Scientist: What is the target?

Colleague: A putative Se/S carrier protein-like domain-containing protein from Clostridia, possibly just one domain of it. The site in question spans two helices and the neighbouring loops and strands.

Scientist: Here is the target sequence: MKENKTFLATFLSVSHAVKFEKVLKQAGYYTYSIPVPREISSSCGIAVRFTGESTDFIEGFVKTHKLQMDRLYEVKENEDTGKKSYMLISDKP

And this is the starting nanobody: QVKLQQSGGGLVQPGGSLRLSCAASESFSGYQAMGWYRQAPGNQRELVATILSDGSAVYADSVKGRFTISRDNAKNTVYLQMNNLEPGDTAVYYCNLRVLRSSGYTENYWGQGTQVTVSS

Predicted complex (target, then binder):
Amino acid sequence: MKENKTFLATFLSVSHAVKFEKVLKQAGYYTYSIPVPREISSSCGIAVRFTGESTDFIEGFVKTHKLQMDRLYEVKENEDTGKKSYMLISDKP
Amino acid sequence: QVKLQQSGGGLVQPGGSLRLSCAASESFSGYQAMGWYRQAPGNQRELVATILSDGSAVYADSVKGRFTISRDNAKNTVYLQMNNLEPGDTAVYYCNLRVLRSSGYTENYWGQGTQVTVSS
């Protein structure tokens, strides 16, 4: 059974974002870069959106692969309206 | 559905070695990662070692230098050689396969688990 959630990571620099996206793609995550949503303040204008398992799994993956990110959000979509919201999961994990 | 068949494990004294293997029932092209996680009683499951799509290996700091992961692509099988085992390595070890499908979804498959016990 698939257990997929949508996450958004923000970064202090473009180089951190590029590495994060590359490693997640190589690990089999559906991953791509987007402009940081207007609801979110970030030092870098690029965010990485990806689908993955649970929050704990993603944080463990980031630690083990020594990836750097500024903040991690879970993306929630209201099924009735289609509006997206961003729930902060972790600050500088 | 993909099946993961694990083998290996068991009881060993500190300083000993074990080899785990995990065979996937299918082969995949594209992005995938295959490796091991472990879970000790009362703890969350943690990544031990994984081989990424580009063939590079990544290890948890606690096992680096002692464990080696390898892959036989012809058999869709990964191996974990565990050397210089310590009591802290005692856990159930789960094989994991993560596959990015052409539909744009990541799928996770888990093996049945195998007990590794390191005790004097």

How should I read the results?

Colleague: Every structure and outcome is computed, by comparing predicted interfaces, and none is measured. Numbering runs sequentially along each chain, not by an antibody scheme. Swaps are always in the binder, and each variant is built on the current lead and compared with it.

Scientist: What happens with Y31N in CDR1, V58Y in CDR2 and S103A in CDR3?

Colleague: The start has no reliable docking arrangement, so the old contacts are unknown. This variant comes out far ahead in the prediction and becomes the current lead. Asn31 rests against target Lys25 and Tyr58 against target His65, while Ala103 finds no lasting partner. An aromatic ring plausibly suits the histidine, but no swap can be credited alone.

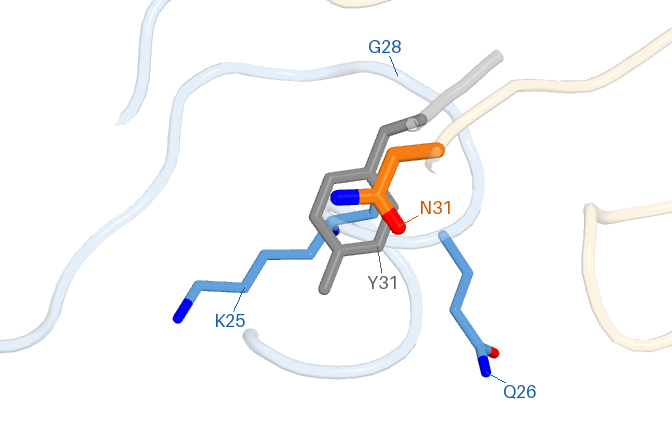
Y31N near target Lys25, Gln26 and Gly28, with the old side chain gray, the new one orange and target residues blue. The close-ups each come from a single predicted structure, whose polar contacts are dashed; the discussion ignores those that don't recur across predictions.

Scientist: What about R98G, L100K and Y105F, all in CDR3?

Colleague: Arg98 lies along target Ala27, Gly28 and Tyr29, hydrogen-bonds to that tyrosine and forms a salt bridge with target Glu53. Leu100 covers target Gly28 through Tyr30, and Tyr105 has no stable contact. The variant falls far behind in the prediction, with no dependable placement. Glycine cannot replace arginine's charge or reach, which may contribute.

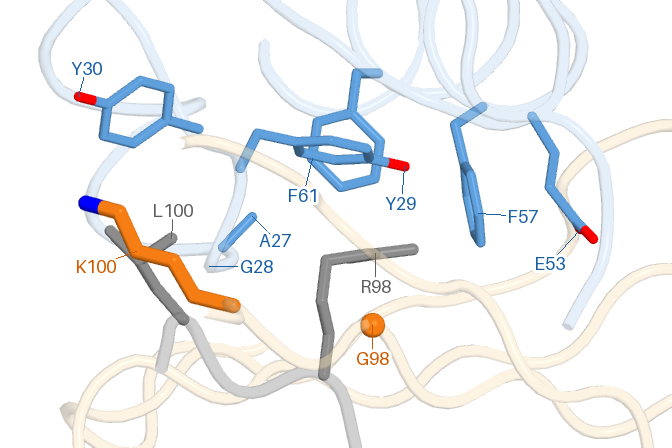
R98G and L100K beside target Ala27, Gly28, Tyr29, Tyr30 and Glu53.

Scientist: And Y58N with L100I?

Colleague: Tyr58 leans on target His65, and Leu100 on the Gly28 to Tyr30 loop. In the prediction, the pair comes out far behind, and the docking becomes uncertain. Losing the ring or reshaping the side chain against that loop could each be responsible.

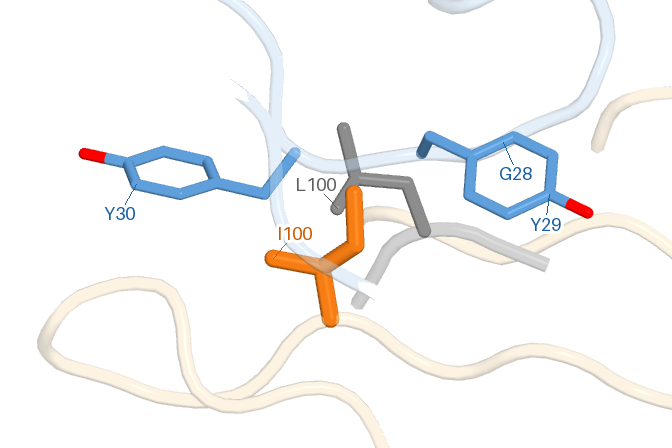
L100I beside target Gly28, Tyr29 and Tyr30.

Scientist: How do N31A and G104P fare?

Colleague: Asn31 contacts target Lys25, while Gly104 in CDR3 only grazes target Tyr30. This variant comes out ahead in the prediction, and both swaps enter the current lead. Ala31 just brushes target Lys25, Gln26 and Gly28, but Pro104 and Ala103 now sit against Tyr30. Binder Leu47 loses touch with target Phe61. Proline may stiffen the loop and offer the tyrosine a nonpolar face, though its effect isn't isolated.

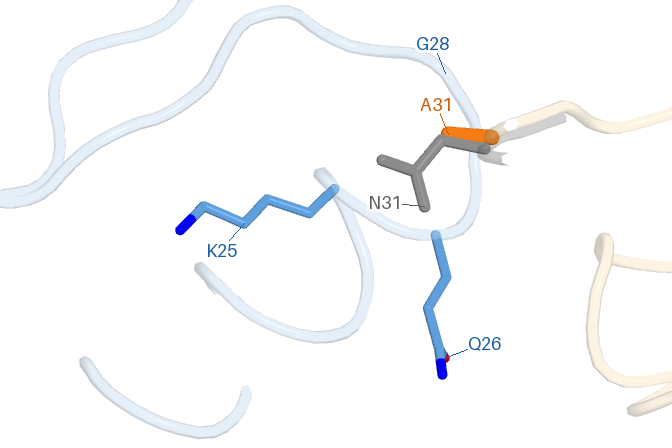
N31A near target Lys25, Gln26 and Gly28.

Scientist: What do L100P and N108L do in CDR3?

Colleague: Leu100 touches target Gly28 and Tyr30, and Asn108 hydrogen-bonds to target Glu53. The prediction puts this variant behind. Pro100 keeps only Gly28. Leu108 lies against target Glu3 and Glu53 and makes a backbone bond to target Met1, but its side chain cannot hydrogen-bond. Reduced contact with Tyr30 or the lost bond to Glu53 may be the cost.

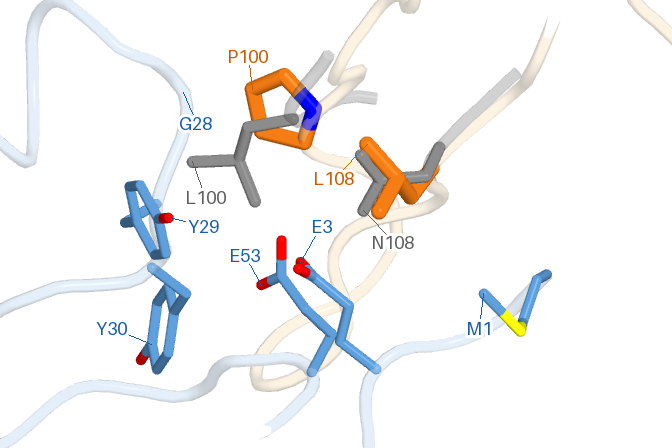
N108L and L100P with target Met1, Glu3, Gly28, Tyr30 and Glu53.

Scientist: Suppose we combine A103S, T106D and N108M, again in CDR3?

Colleague: Ala103 meets target Tyr30, Thr106 hydrogen-bonds with target Asn4 and the backbone of Gly28 and Tyr30, and Asn108 bonds to target Glu53. The combination ends up far behind in the prediction, without a trustworthy binding mode. Aspartate may be poorly suited to facing backbone oxygens, and methionine lacks asparagine's hydrogen-bond donor.

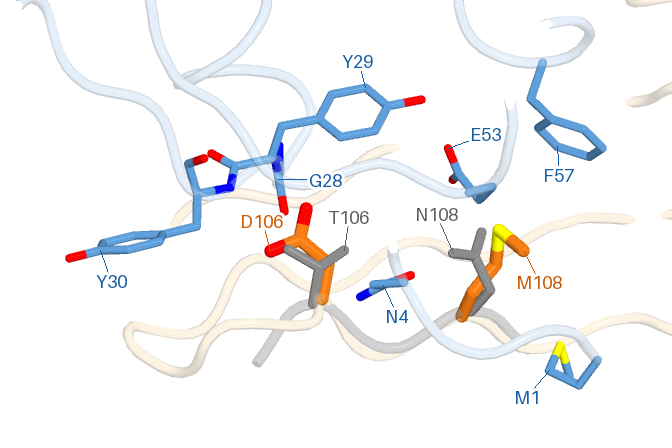
T106D and N108M, laid onto the earlier pose, near target Asn4, Gly28, Tyr30 and Glu53.

Scientist: What about Q32I in CDR1 with P104Y?

Colleague: Gln32 makes a backbone-to-backbone hydrogen bond with target Gln26, and Pro104 rests on target Tyr30. This one comes out far behind in the prediction and cannot be placed reliably. Tyrosine adds bulk and removes proline's restraint, while isoleucine might disturb CDR1.

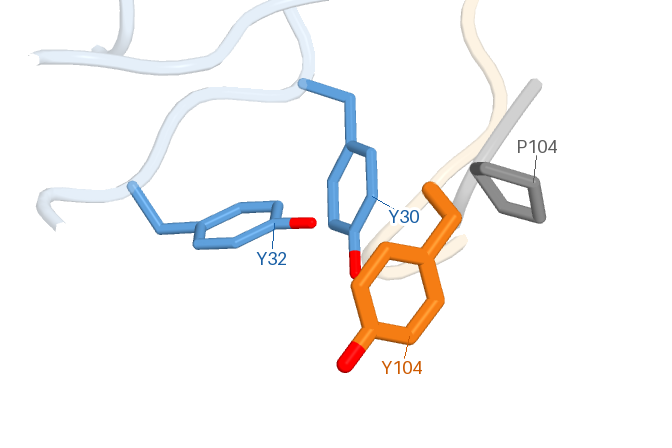
P104Y, laid onto the earlier pose, beside target Tyr30 and Tyr32.

Scientist: And T50Y in CDR2, together with R98N and N108Y?

Colleague: Thr50 hydrogen-bonds to target His65, Arg98 engages target Gly28, Tyr29 and Glu53, and Asn108 also bonds to Glu53. The variant lands far behind in the prediction. Tyr50 keeps the histidine bond and adds target Phe61, and Tyr108 reaches target Asn4, Tyr29 and Gly52. Asn98 retains only the bond to Tyr29, so the salt bridge is gone. Binder framework residues Tyr37 and Gln44 also let go of target Phe57 and Asp56. The new aromatic contacts apparently don't repay those losses.

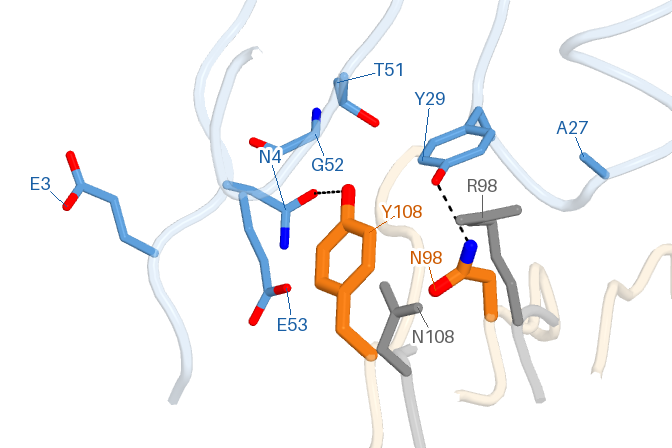
N108Y and R98N near target Asn4, Tyr29, Gly52 and Glu53.

Scientist: What does A33F do on its own?

Colleague: Ala33, in CDR1, sits against target Ala27. The swap comes out behind in the prediction. Phe33 reaches no additional partner, and the backbone bond to target Gln26 passes from binder Gln32 to Ser53. With other contacts gained nearby, the pattern doesn't clearly explain the decline, though the ring may be too bulky.

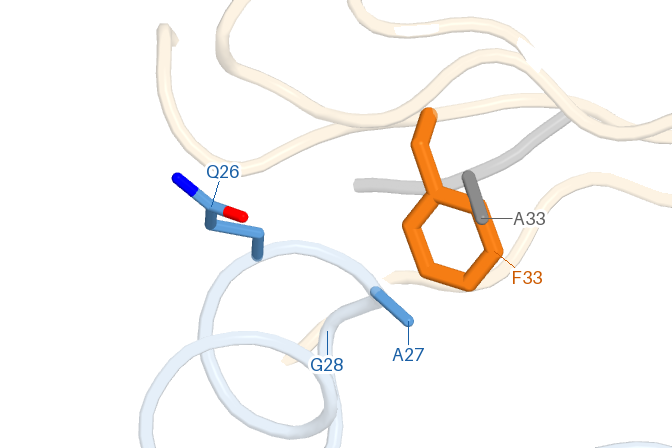
A33F beside target Gln26, Ala27 and Gly28.

Scientist: How about L100T?

Colleague: Leu100 touches target Gly28 and Tyr30 without hydrogen bonding. Threonine comes out ahead in the prediction and is carried into the current lead. It keeps the Tyr30 contact and hydrogen-bonds to the target backbone at Gly28, Tyr29 and Tyr30. Binder Leu52 gains target His65, Ser53 replaces Gln32 in bonding to target Gln26, and Thr106 trades its Gly28 bond for contact with Tyr29. A small side chain with a hydroxyl probably suits this exposed backbone better than a purely nonpolar one.

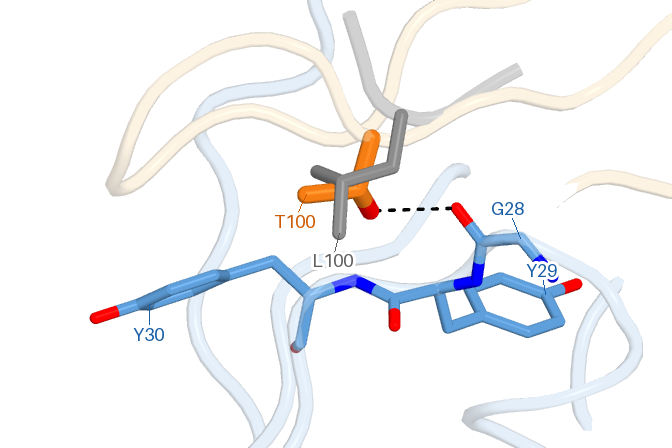
L100T beside target Gly28, Tyr29 and Tyr30.

Scientist: What happens with L52Y in CDR2 and P104T?

Colleague: Leu52 nestles among target Gln26, Ala27 and His65. Pro104 lies on target Tyr30, and its backbone bonds to target Thr51. The prediction leaves this variant far behind, with no convincing docked position. Tyrosine may crowd the leucine's niche, or threonine may loosen CDR3.

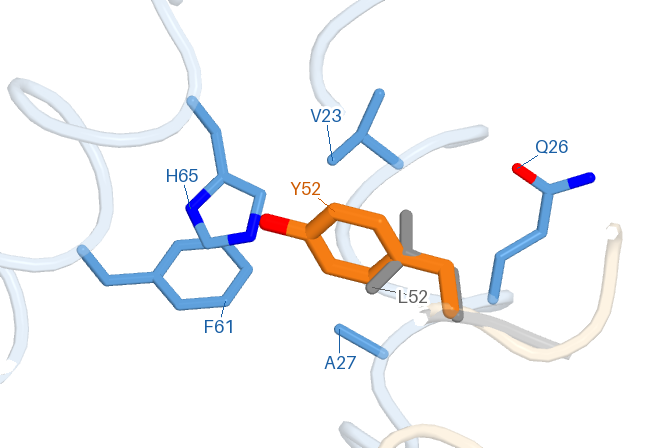
L52Y, laid onto the earlier pose, among target Val23, Gln26, Ala27, Phe61 and His65.

Scientist: And L52E with Y105D?

Colleague: Leu52 fills that same niche, and Tyr105 now lies against target Lys2. The pair comes out far behind in the prediction, its placement unresolved. Aspartate near lysine might sound attractive, but both swaps replace packing surface with charge, and partly burying a glutamate is generally costly.

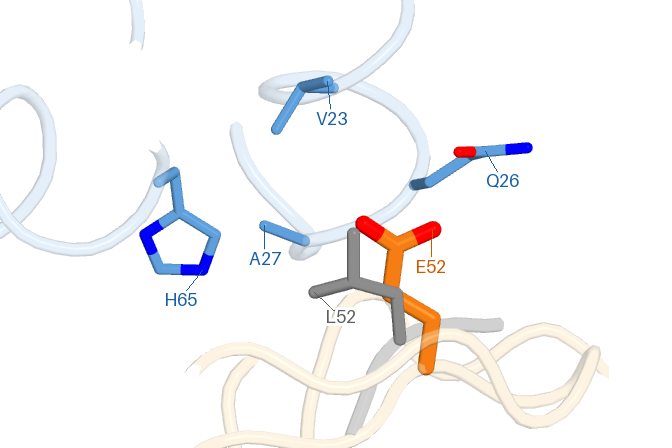
L52E, laid onto the earlier pose, near target Val23, Gln26, Ala27 and His65.

Scientist: What about L52V, T100E and Y105I?

Colleague: Leu52 spans target Gln26, Ala27 and His65, Thr100 bonds to the target loop's backbone, and Tyr105 contacts target Lys2. Together the swaps finish far behind in the prediction, and no firm arrangement emerges. Glutamate cannot donate hydrogen bonds as threonine's hydroxyl does, and valine has less reach than leucine, but the causes can't be separated.

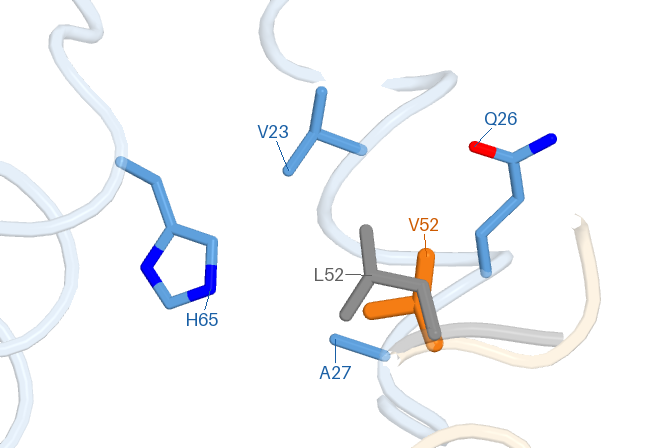
L52V, laid onto the earlier pose, near target Val23, Gln26, Ala27 and His65.

Scientist: How does Q32F fare?

Colleague: Gln32 now only skims target Gln26, Ala27 and Gly28. Phenylalanine comes out far behind in the prediction. Its own contacts are just as faint, but binder Ser53 loses its backbone bond to target Gln26, and Thr100 its bond to the backbone of target Tyr29. Position 32 may therefore matter indirectly, by helping its neighbours line up.

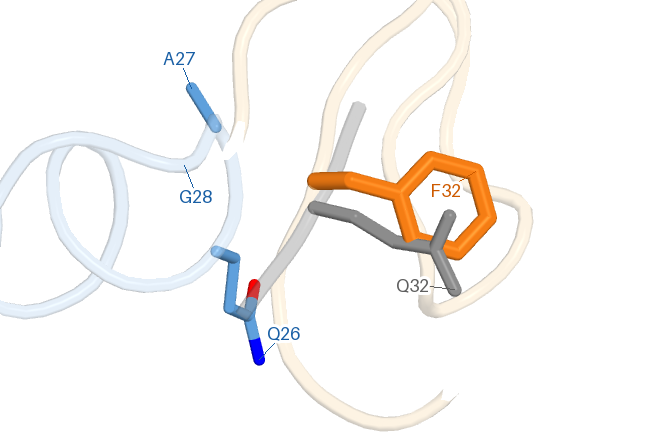
Q32F beside target Gln26, Ala27 and Gly28.

Scientist: And L52Q alone?

Colleague: It replaces the leucine touching target Gln26, Ala27 and His65. In the prediction, it drops far behind. Gln52 hydrogen-bonds to the backbone of target Lys25 instead, and the whole binder shifts. New contacts form, including binder Tyr58 with target Val23, but Ala33, Gln44 and Leu47 lose target Ala27, Asp56 and Thr64, respectively. This suggests that leucine's nonpolar fit holds the binder in register, consistent with the other swaps there.

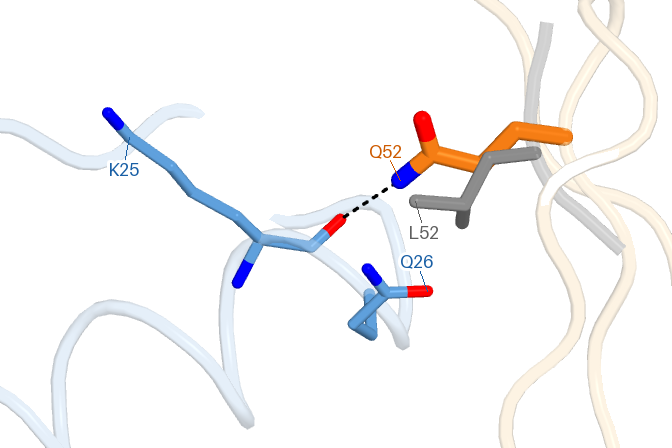
L52Q near target Lys25 and Gln26, with the old binder laid onto the new pose.

Scientist: What does R98W do?

Colleague: Arg98 contacts target Gly28, hydrogen-bonds to Tyr29 and the Ala27 backbone, and pairs with target Glu53. Tryptophan comes out far behind in the prediction, leaving the docking in doubt. Bulk seems no substitute for a flexible, positively charged hydrogen-bond donor, which also fits the glycine and asparagine variants.

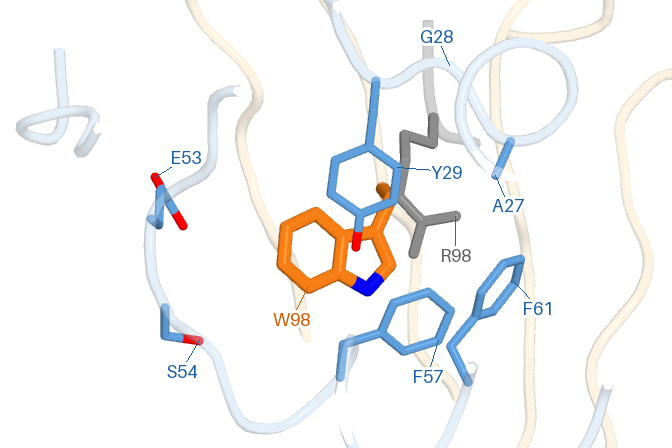
R98W among target Ala27, Gly28, Tyr29, Glu53, Phe57 and Phe61.

Scientist: Which design is best overall?

Colleague: The L100T variant, which differs from the start by Y31A, V58Y, L100T, S103A and G104P. It comes out far ahead of the start in the prediction, with a confidently modelled interface, though real binding is unknown. Its sequence is: QVKLQQSGGGLVQPGGSLRLSCAASESFSGAQAMGWYRQAPGNQRELVATILSDGSAYYADSVKGRFTISRDNAKNTVYLQMNNLEPGDTAVYYCNLRVTRSAPYTENYWGQGTQVTVSS

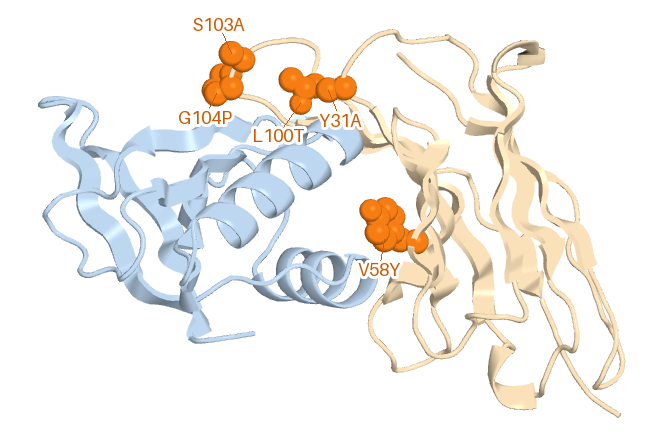
The final complex, with the target pale blue, the binder pale orange and side chains that differ from the start as orange spheres.

Scientist: So what does this target want from a binder?

Colleague: The predictions favor close polar pairing with the target's Gln26 to Tyr30 stretch. The clearest evidence supports a small hydroxyl-bearing residue at binder position 100 for that backbone, arginine at 98 to reach target Glu53, and leucine at 52 between target Ala27 and His65.

Less firmly, they favor compact nonpolar residues at 103 and 104 against target Tyr30, tyrosine at 58 against His65, and hydrogen-bonding Thr106 and Asn108 near the target's N-terminal strand and Glu53. The framework contributes untested contacts too: binder Tyr37 and Trp110 meet target Phe57, Leu47 meets Phe61, Gln44 bonds to Asp56, and Asp61 pairs with Lys66.

They argue against phenylalanine at 32 or 33, polar replacements at 52, and giving up the positive charge at 98.